# Mutating a minibinder against an Umbelopsis cyclin domain protein

A surface that mixes carboxylates with small nonpolar patches poses an awkward problem: a binder has to cover the greasy parts while compensating nearby charges for the water they lose. The site on this target, a cyclin N-terminal domain-containing protein from Umbelopsis, was such a surface. All structures and outcomes here were computed rather than measured, and real binding may differ.

Target sequence: MLCTDYHVFDNPLVQSDLQVFSIDLSLPHSPETEPDGYAPLEMSTLPSAVTDYMAETVCDMIPIVKPATCSSPLPELVYFIHKMSVRSHMDWQVAIIALIYLHRCKRALPKGAVGNPDTAHRMFLAAVLIASKFVQDANMTVTPRLTNQKLCSLCDGMYTLRDIGDLERAFLKILKYRCWVSHDDIHRFLYKHRADLLL

Starting binder, 86 residues: MSLLERAKELLDKNDDDIDDEEIQELIEFAKEIAREYFDEGASDEEKEEAIEFLKRLFEKAEKLGFSDQTLIKIAITANRIQELLK

The binder met the target through its second and fourth helices. Helix 2 presented Lys31, Arg35, Phe38 and Asp39, while helix 4 presented Gln69, Ile72, Lys73, Ile76, Arg80 and Glu83. All mutations were in the binder, and each variant was made from, and compared with, the best design so far.

## p.Gln69His

With p.Gln69His in helix 4, predicted affinity decreased. Glutamine had rested against target Cys59 and Ile64, and histidine touched the same residues, although the binder shifted. A rigid ring may have fitted less easily than a flexible amide, but the contacts did not explain the loss. The mutation was dropped.

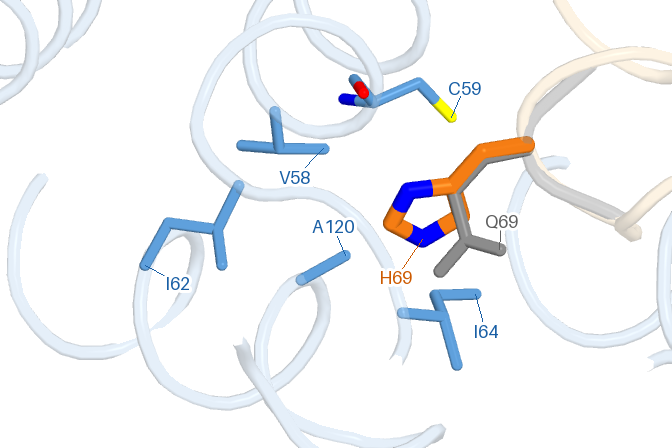
The p.Gln69His site near target Cys59 and Ile64, with the old binder laid onto the new pose, the old side chain gray, the new one orange and target residues blue. In every panel, a dashed line is a polar contact in that particular model; the text follows the consensus of the predictions, so the two can differ.

## p.Arg80Glu and p.Leu84Phe

Combining p.Arg80Glu and p.Leu84Phe in helix 4 decreased predicted affinity sharply. Arg80 had formed a salt bridge with target Glu56, hydrogen-bonded to the backbone of target Asp196 and lain against that residue and Leu198. Binder Leu84 had only grazed target Leu198. The variant could not be placed reliably and was discarded. Charge repulsion was a likely cause, though the phenylalanine may have contributed.

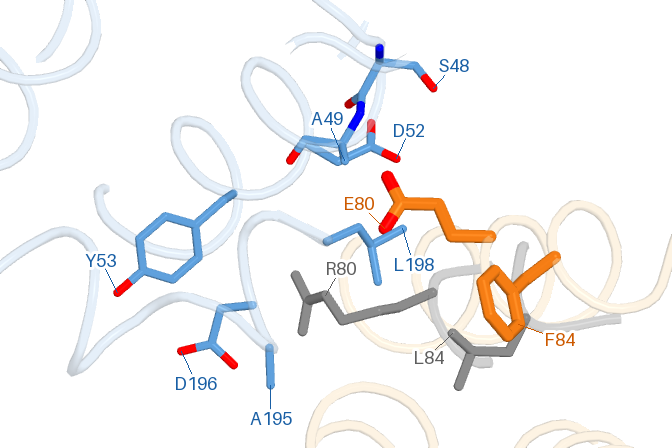
The p.Arg80Glu and p.Leu84Phe variant laid onto the earlier pose, near target Asp52, Asp196 and Leu198.

## p.Arg35Tyr

The helix 2 mutation p.Arg35Tyr brought a large decrease in predicted affinity. Arginine had reached across target Ala195 to pair with Asp196, whereas the tyrosine variant had no dependable binding position. A neutral ring cannot form that salt bridge, which plausibly accounted for the loss. Arg35 stayed.

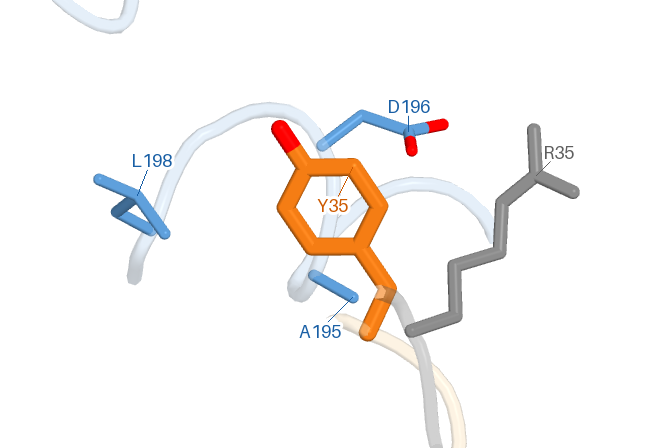
The p.Arg35Tyr variant on the earlier pose, beside target Ala195, Asp196 and Leu198.

## p.Lys31Arg and p.Arg80His

When p.Lys31Arg accompanied p.Arg80His, predicted affinity decreased greatly. Binder Lys31 had bridged to target Glu56 and Asp60, sharing Glu56 with binder Arg80. The new complex was too uncertain to assign contacts. Arginine preserves lysine's charge, while histidine is short and mostly neutral, so position 80 was the likelier culprit, but the effects were not separated. Neither mutation was kept.

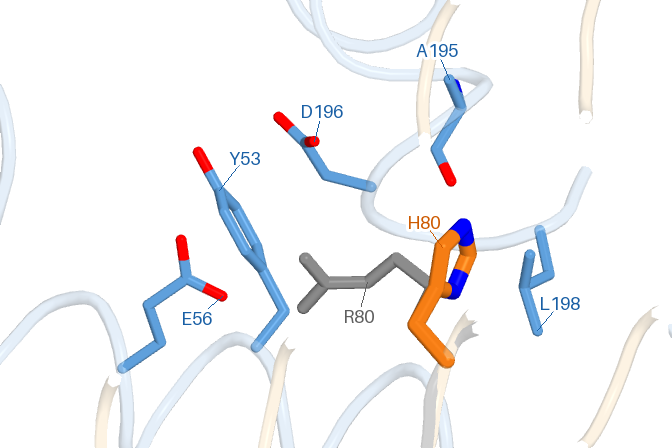
The p.Arg80His mutation on the earlier pose, near target Glu56, Asp196 and Leu198.

## p.Phe38Tyr and p.Arg80Gln

The pair p.Phe38Tyr and p.Arg80Gln decreased predicted affinity steeply. Phe38, on helix 2, had nestled among target Arg194, Ala195, Leu198 and Leu199; no trustworthy arrangement emerged for the variant. Tyrosine's hydroxyl may have been costly to bury there, and glutamine lacked the charge to pair with target Glu56. Either could have mattered, and both were dropped.

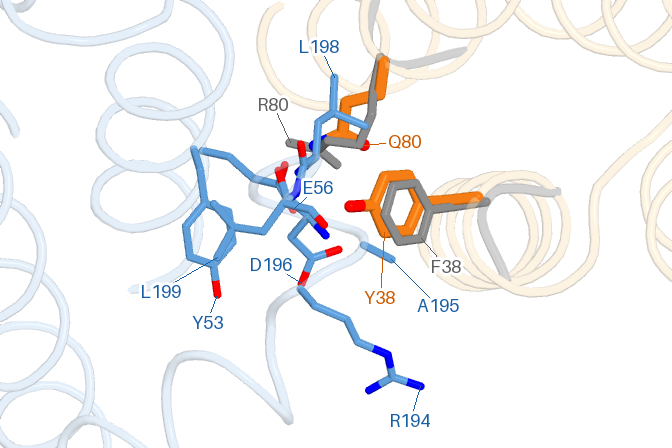
The p.Phe38Tyr and p.Arg80Gln variant on the earlier pose, with target Glu56, Arg194, Asp196 and Leu199.

## p.Glu83Asn

After p.Glu83Asn, late in helix 4, predicted affinity decreased. Both side chains leaned on target Leu198, but the binder sat differently with the shorter asparagine. The contacts offered no clear reason for the result, and Glu83 was retained.

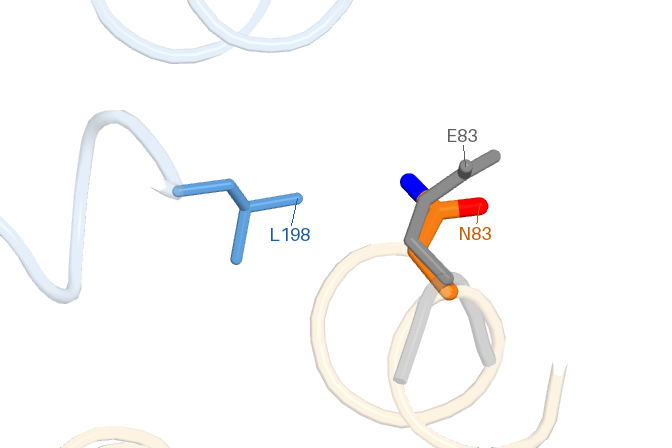
The p.Glu83Asn site beside target Leu198.

## p.Phe38Ile and p.Ile72Val

Together, p.Phe38Ile and p.Ile72Val produced a large decrease in predicted affinity. The binder moved, and Ile38 kept target Ala195 and Leu198 while losing Arg194 and Leu199. On helix 4, Val72 still met target Cys59 and Leu77 but no longer reached Val78. Both replacements were nonpolar but smaller, suggesting that these patches needed enough bulk to fill them. Each mutation's share was unknown, and neither was kept.

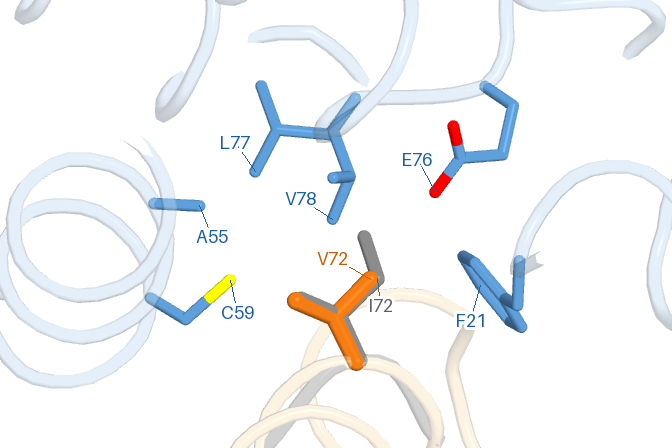
The p.Ile72Val site, with the old binder on the new pose, near target Cys59, Leu77 and Val78.

## p.Lys31Tyr

Introducing p.Lys31Tyr in helix 2 decreased predicted affinity heavily. Lysine had run along target Glu56 and paired with both it and Asp60; with tyrosine, the binder's placement was uncertain. A flexible, positive side chain probably suited these neighbouring acids much better than a neutral ring. Lys31 remained.

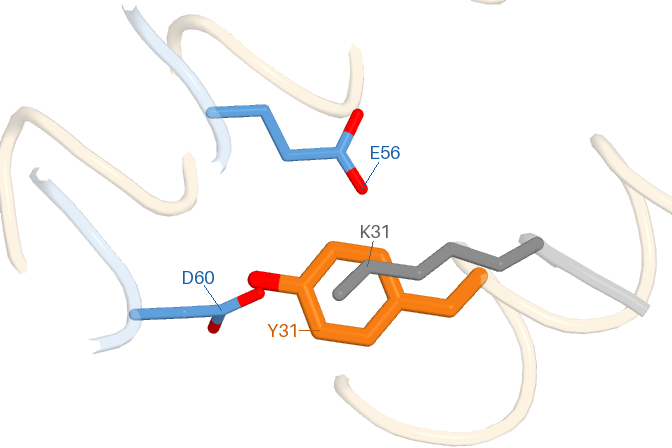
The p.Lys31Tyr variant on the earlier pose, beside target Glu56 and Asp60.

## p.Arg80Tyr

With p.Arg80Tyr alone, predicted affinity decreased sharply. No reliable complex replaced the one in which arginine had linked target Glu56 to the Asp196 backbone, and the variant was discarded. Changing position 80 was thus enough for a large loss, probably because bulk could not substitute for arginine's charge and hydrogen bonding.

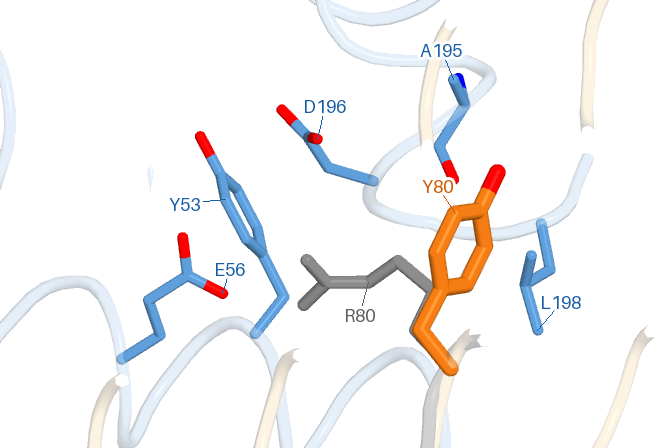
The p.Arg80Tyr variant on the earlier pose, near target Tyr53, Glu56 and Asp196.

## p.Arg35Leu

The mutation p.Arg35Leu greatly decreased predicted affinity. Leucine might in principle have covered target Ala195 as arginine had, but it offered nothing to target Asp196, and the variant found no convincing position. As with tyrosine, the missing salt bridge was a plausible cause. Arg35 was kept.

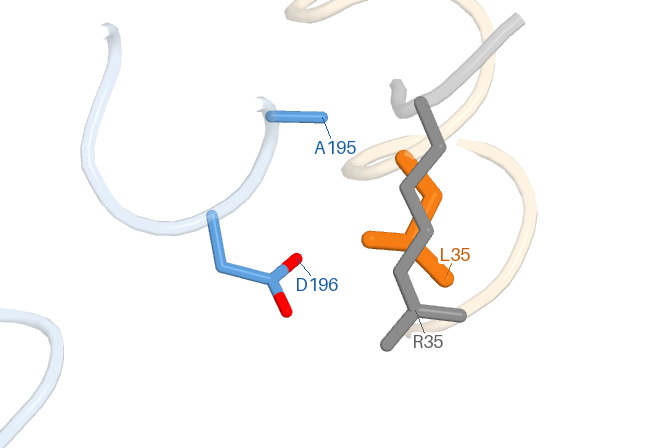
The p.Arg35Leu variant on the earlier pose, beside target Ala195 and Asp196.

## p.Glu62Lys

With p.Glu62Lys in helix 3, predicted affinity increased. Neither side chain touched the target consistently, so direct contacts did not explain the gain, although the binder shifted. A less negative binder may have suited the acidic site at longer range. This variant became the best design so far.

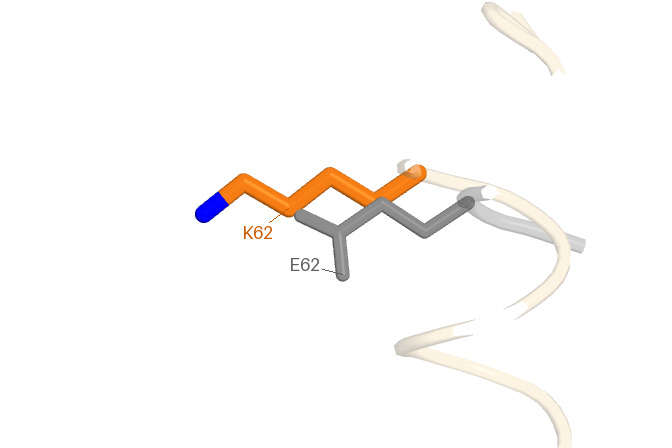
The p.Glu62Lys site, with no target residue near enough to draw.

## p.Arg35Lys and p.Leu84Tyr

Adding p.Arg35Lys and p.Leu84Tyr to the Lys62 design decreased predicted affinity steeply. Lys35 still touched target Ala195 but lost the salt bridge to Asp196. Tyr84 lay more fully against target Leu198 than leucine had and hydrogen-bonded to the Ala195 backbone. As the binder moved, its Arg80 gained a salt bridge with target Asp196 and left Leu198. Position 35 may have needed arginine's reach as well as its charge, though the tyrosine could also have displaced the binder. Both mutations were dropped.

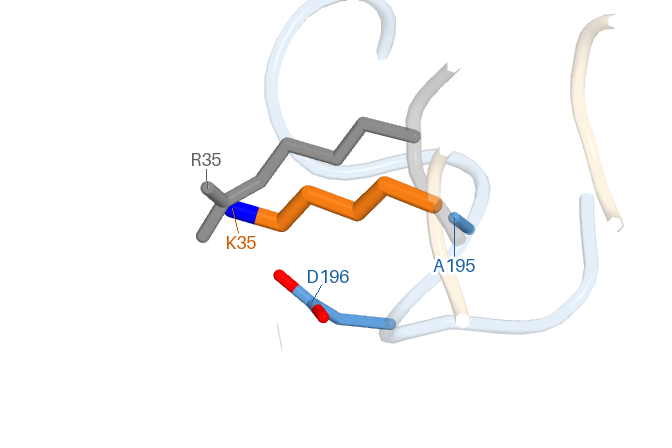
The p.Arg35Lys site beside target Ala195 and Asp196.

## p.Ser67Trp

The loop mutation p.Ser67Trp caused a large decrease in predicted affinity. Serine had only brushed target Ile64, yet the tryptophan variant could not be positioned with confidence. So slight a contact explained little; the large indole may have crowded the target or disturbed the binder's turn into helix 4. It was not retained.

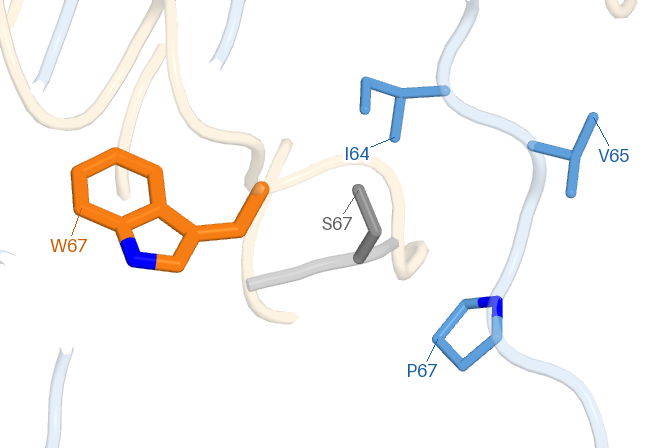
The p.Ser67Trp variant on the earlier pose, near target Ile64, Val65 and Pro67.

## p.Glu83Tyr and p.Leu84Met

The combination of p.Glu83Tyr and p.Leu84Met left predicted affinity about unchanged. In a shifted complex, Tyr83 kept the contact with target Leu198, spread onto Ser48, Ala49 and Asp52, and hydrogen-bonded to Asp52. Met84 settled against target Leu198, which leucine had scarcely reached. The broader interface brought no evident gain, perhaps because burying polar groups offset it, and the pair was not carried forward.

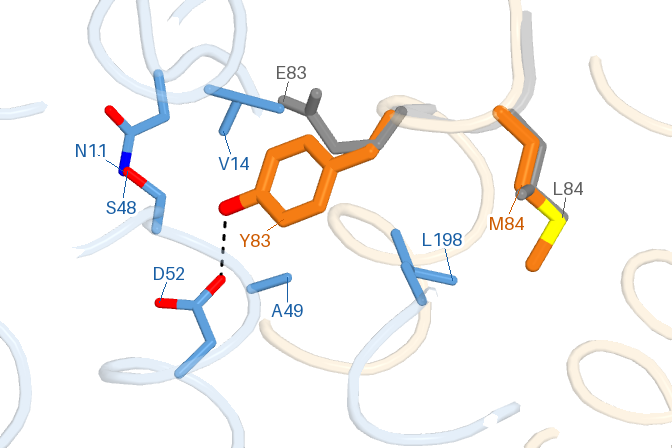
The p.Glu83Tyr and p.Leu84Met sites, with the old binder on the new pose, near target Ser48, Ala49, Asp52 and Leu198.

## p.Ser67Asp and p.Asn79Lys

Pairing p.Ser67Asp with p.Asn79Lys increased predicted affinity. On helix 4, Asn79 had hardly reached target Asp52, whereas the longer lysine lay against it and formed a salt bridge. Asp67, like serine, only skimmed target Ile64. The new charge pair was the most visible explanation, but aspartate might also have steadied the binder's loop, and neither mutation was tested alone. Both joined Lys62 in the best design so far.

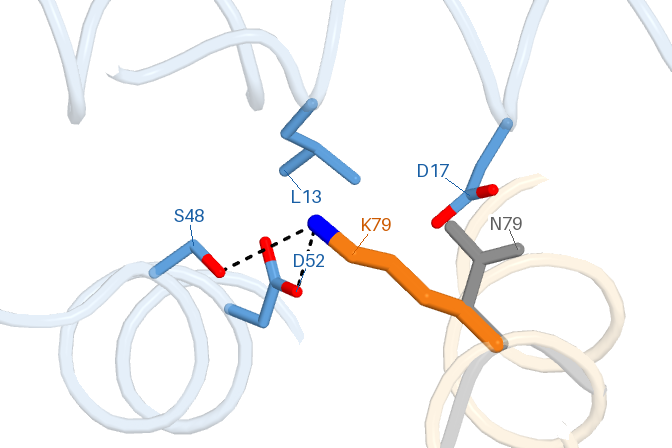
The p.Asn79Lys site, with the old binder on the new pose, near target Asp17, Ser48 and Asp52.

## p.Arg80Glu

On this background, p.Arg80Glu decreased predicted affinity drastically. Arg80 had by now paired with both target Glu56 and Asp196, while keeping its backbone hydrogen bond and its contact with Leu198. Glutamate left no reliable binding arrangement, probably because it put a negative charge among acids. The reversal was damaging without any change at binder position 84, and Arg80 stayed.

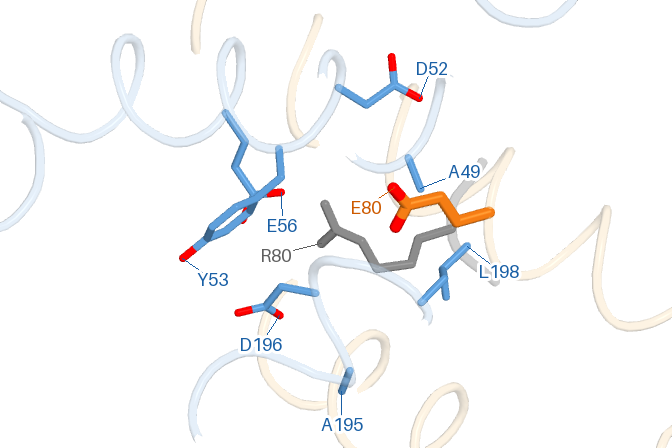
The p.Arg80Glu variant on the earlier pose, among target Asp52, Glu56, Asp196 and Leu198.

## p.Phe58Tyr and p.Gln69His

With p.Phe58Tyr and p.Gln69His, predicted affinity held roughly steady. Tyr58 on helix 3 rested against target Phe21 as phenylalanine had, and His69 preserved glutamine's contacts with target Cys59 and Ile64. Histidine had been unfavorable in the starting design; whether the tyrosine or the intervening mutations offset it here was unclear. Neither mutation was adopted.

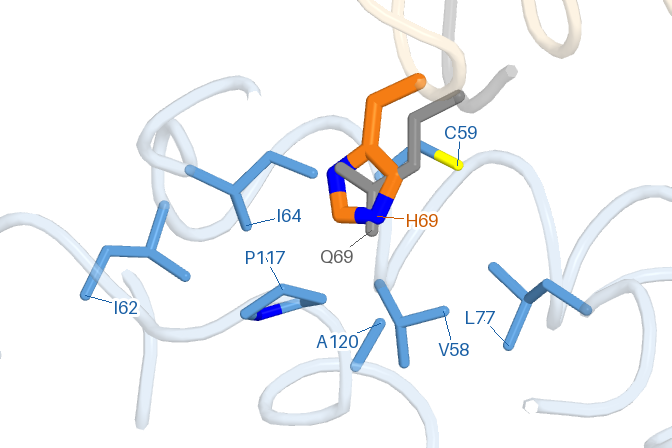
The p.Gln69His site near target Cys59, Ile62, Ile64 and Leu77.

## p.Glu59Asp

The helix 3 mutation p.Glu59Asp made little difference to predicted affinity. Neither acid made a lasting target contact, and the charge was conserved. Binder Phe58 lost touch with target Phe21, which suggested that this contact contributed little. Glu59 was retained.

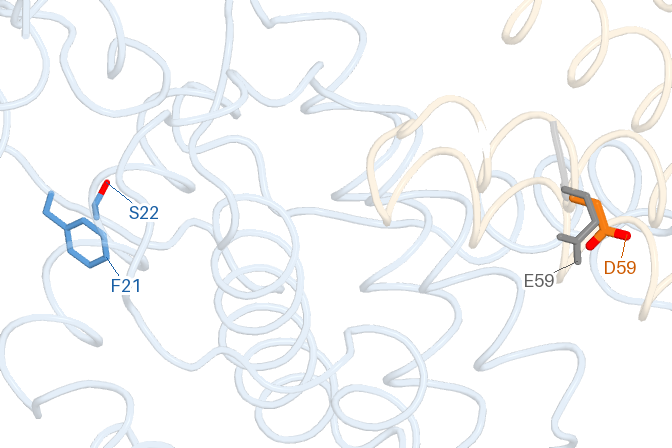
The p.Glu59Asp site with target Phe21 and Ser22.

## The final design: p.Glu62Lys, p.Ser67Asp and p.Asn79Lys

The best design overall carried p.Glu62Lys, p.Ser67Asp and p.Asn79Lys. Its predicted affinity was higher than that of the start, and its interface was modelled with confidence. Helices 2 and 4 still supplied most of the contact surface, while binder Lys55, Phe58 and Ala75 also gathered around target Phe21.

Final sequence: MSLLERAKELLDKNDDDIDDEEIQELIEFAKEIAREYFDEGASDEEKEEAIEFLKRLFEKAKKLGFDDQTLIKIAITAKRIQELLK

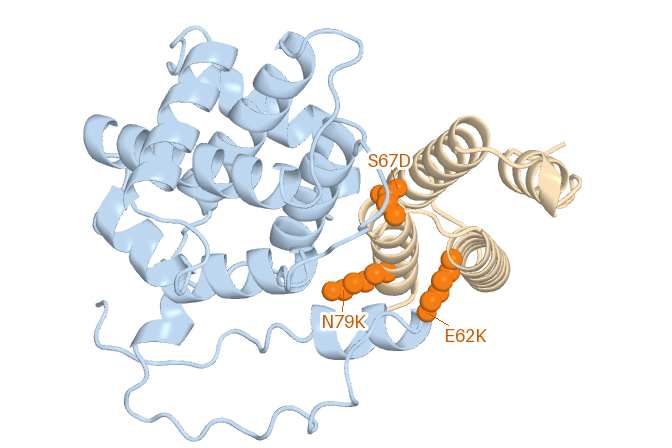
The whole final complex, with the target pale blue, the binder pale orange and the side chains that differ from the start as orange spheres.

## What this target wanted from a binder

The predictions favored long, positive side chains facing the target's acids: binder Arg80 at target Glu56 and Asp196, binder Arg35 at target Asp196, and binder Lys31 at target Glu56 and Asp60. Single replacements at each of these positions caused large losses. Binder Lys79, opposite target Asp52, was favored together with Asp67, and binder Lys62 helped without any steady contact. Binder Lys73 and Asp39 paired with target Asp60 and Arg194 respectively, but were never varied.

For the nonpolar patches, the predictions favored full-sized hydrophobic residues: binder Phe38 against target Leu198 and Leu199, and binder Ile72 against target Cys59, Leu77 and Val78, although neither was changed alone. Binder Gln69 and Glu83 were not improved upon.

The predictions argued against neutral or acidic replacements in the central salt bridges, shrinking Phe38 and Ile72 together, and placing tryptophan at binder position 67. They also gave no reason to assume that lysine could stand in for arginine, or that extra contacts at the end of helix 4 would raise predicted affinity.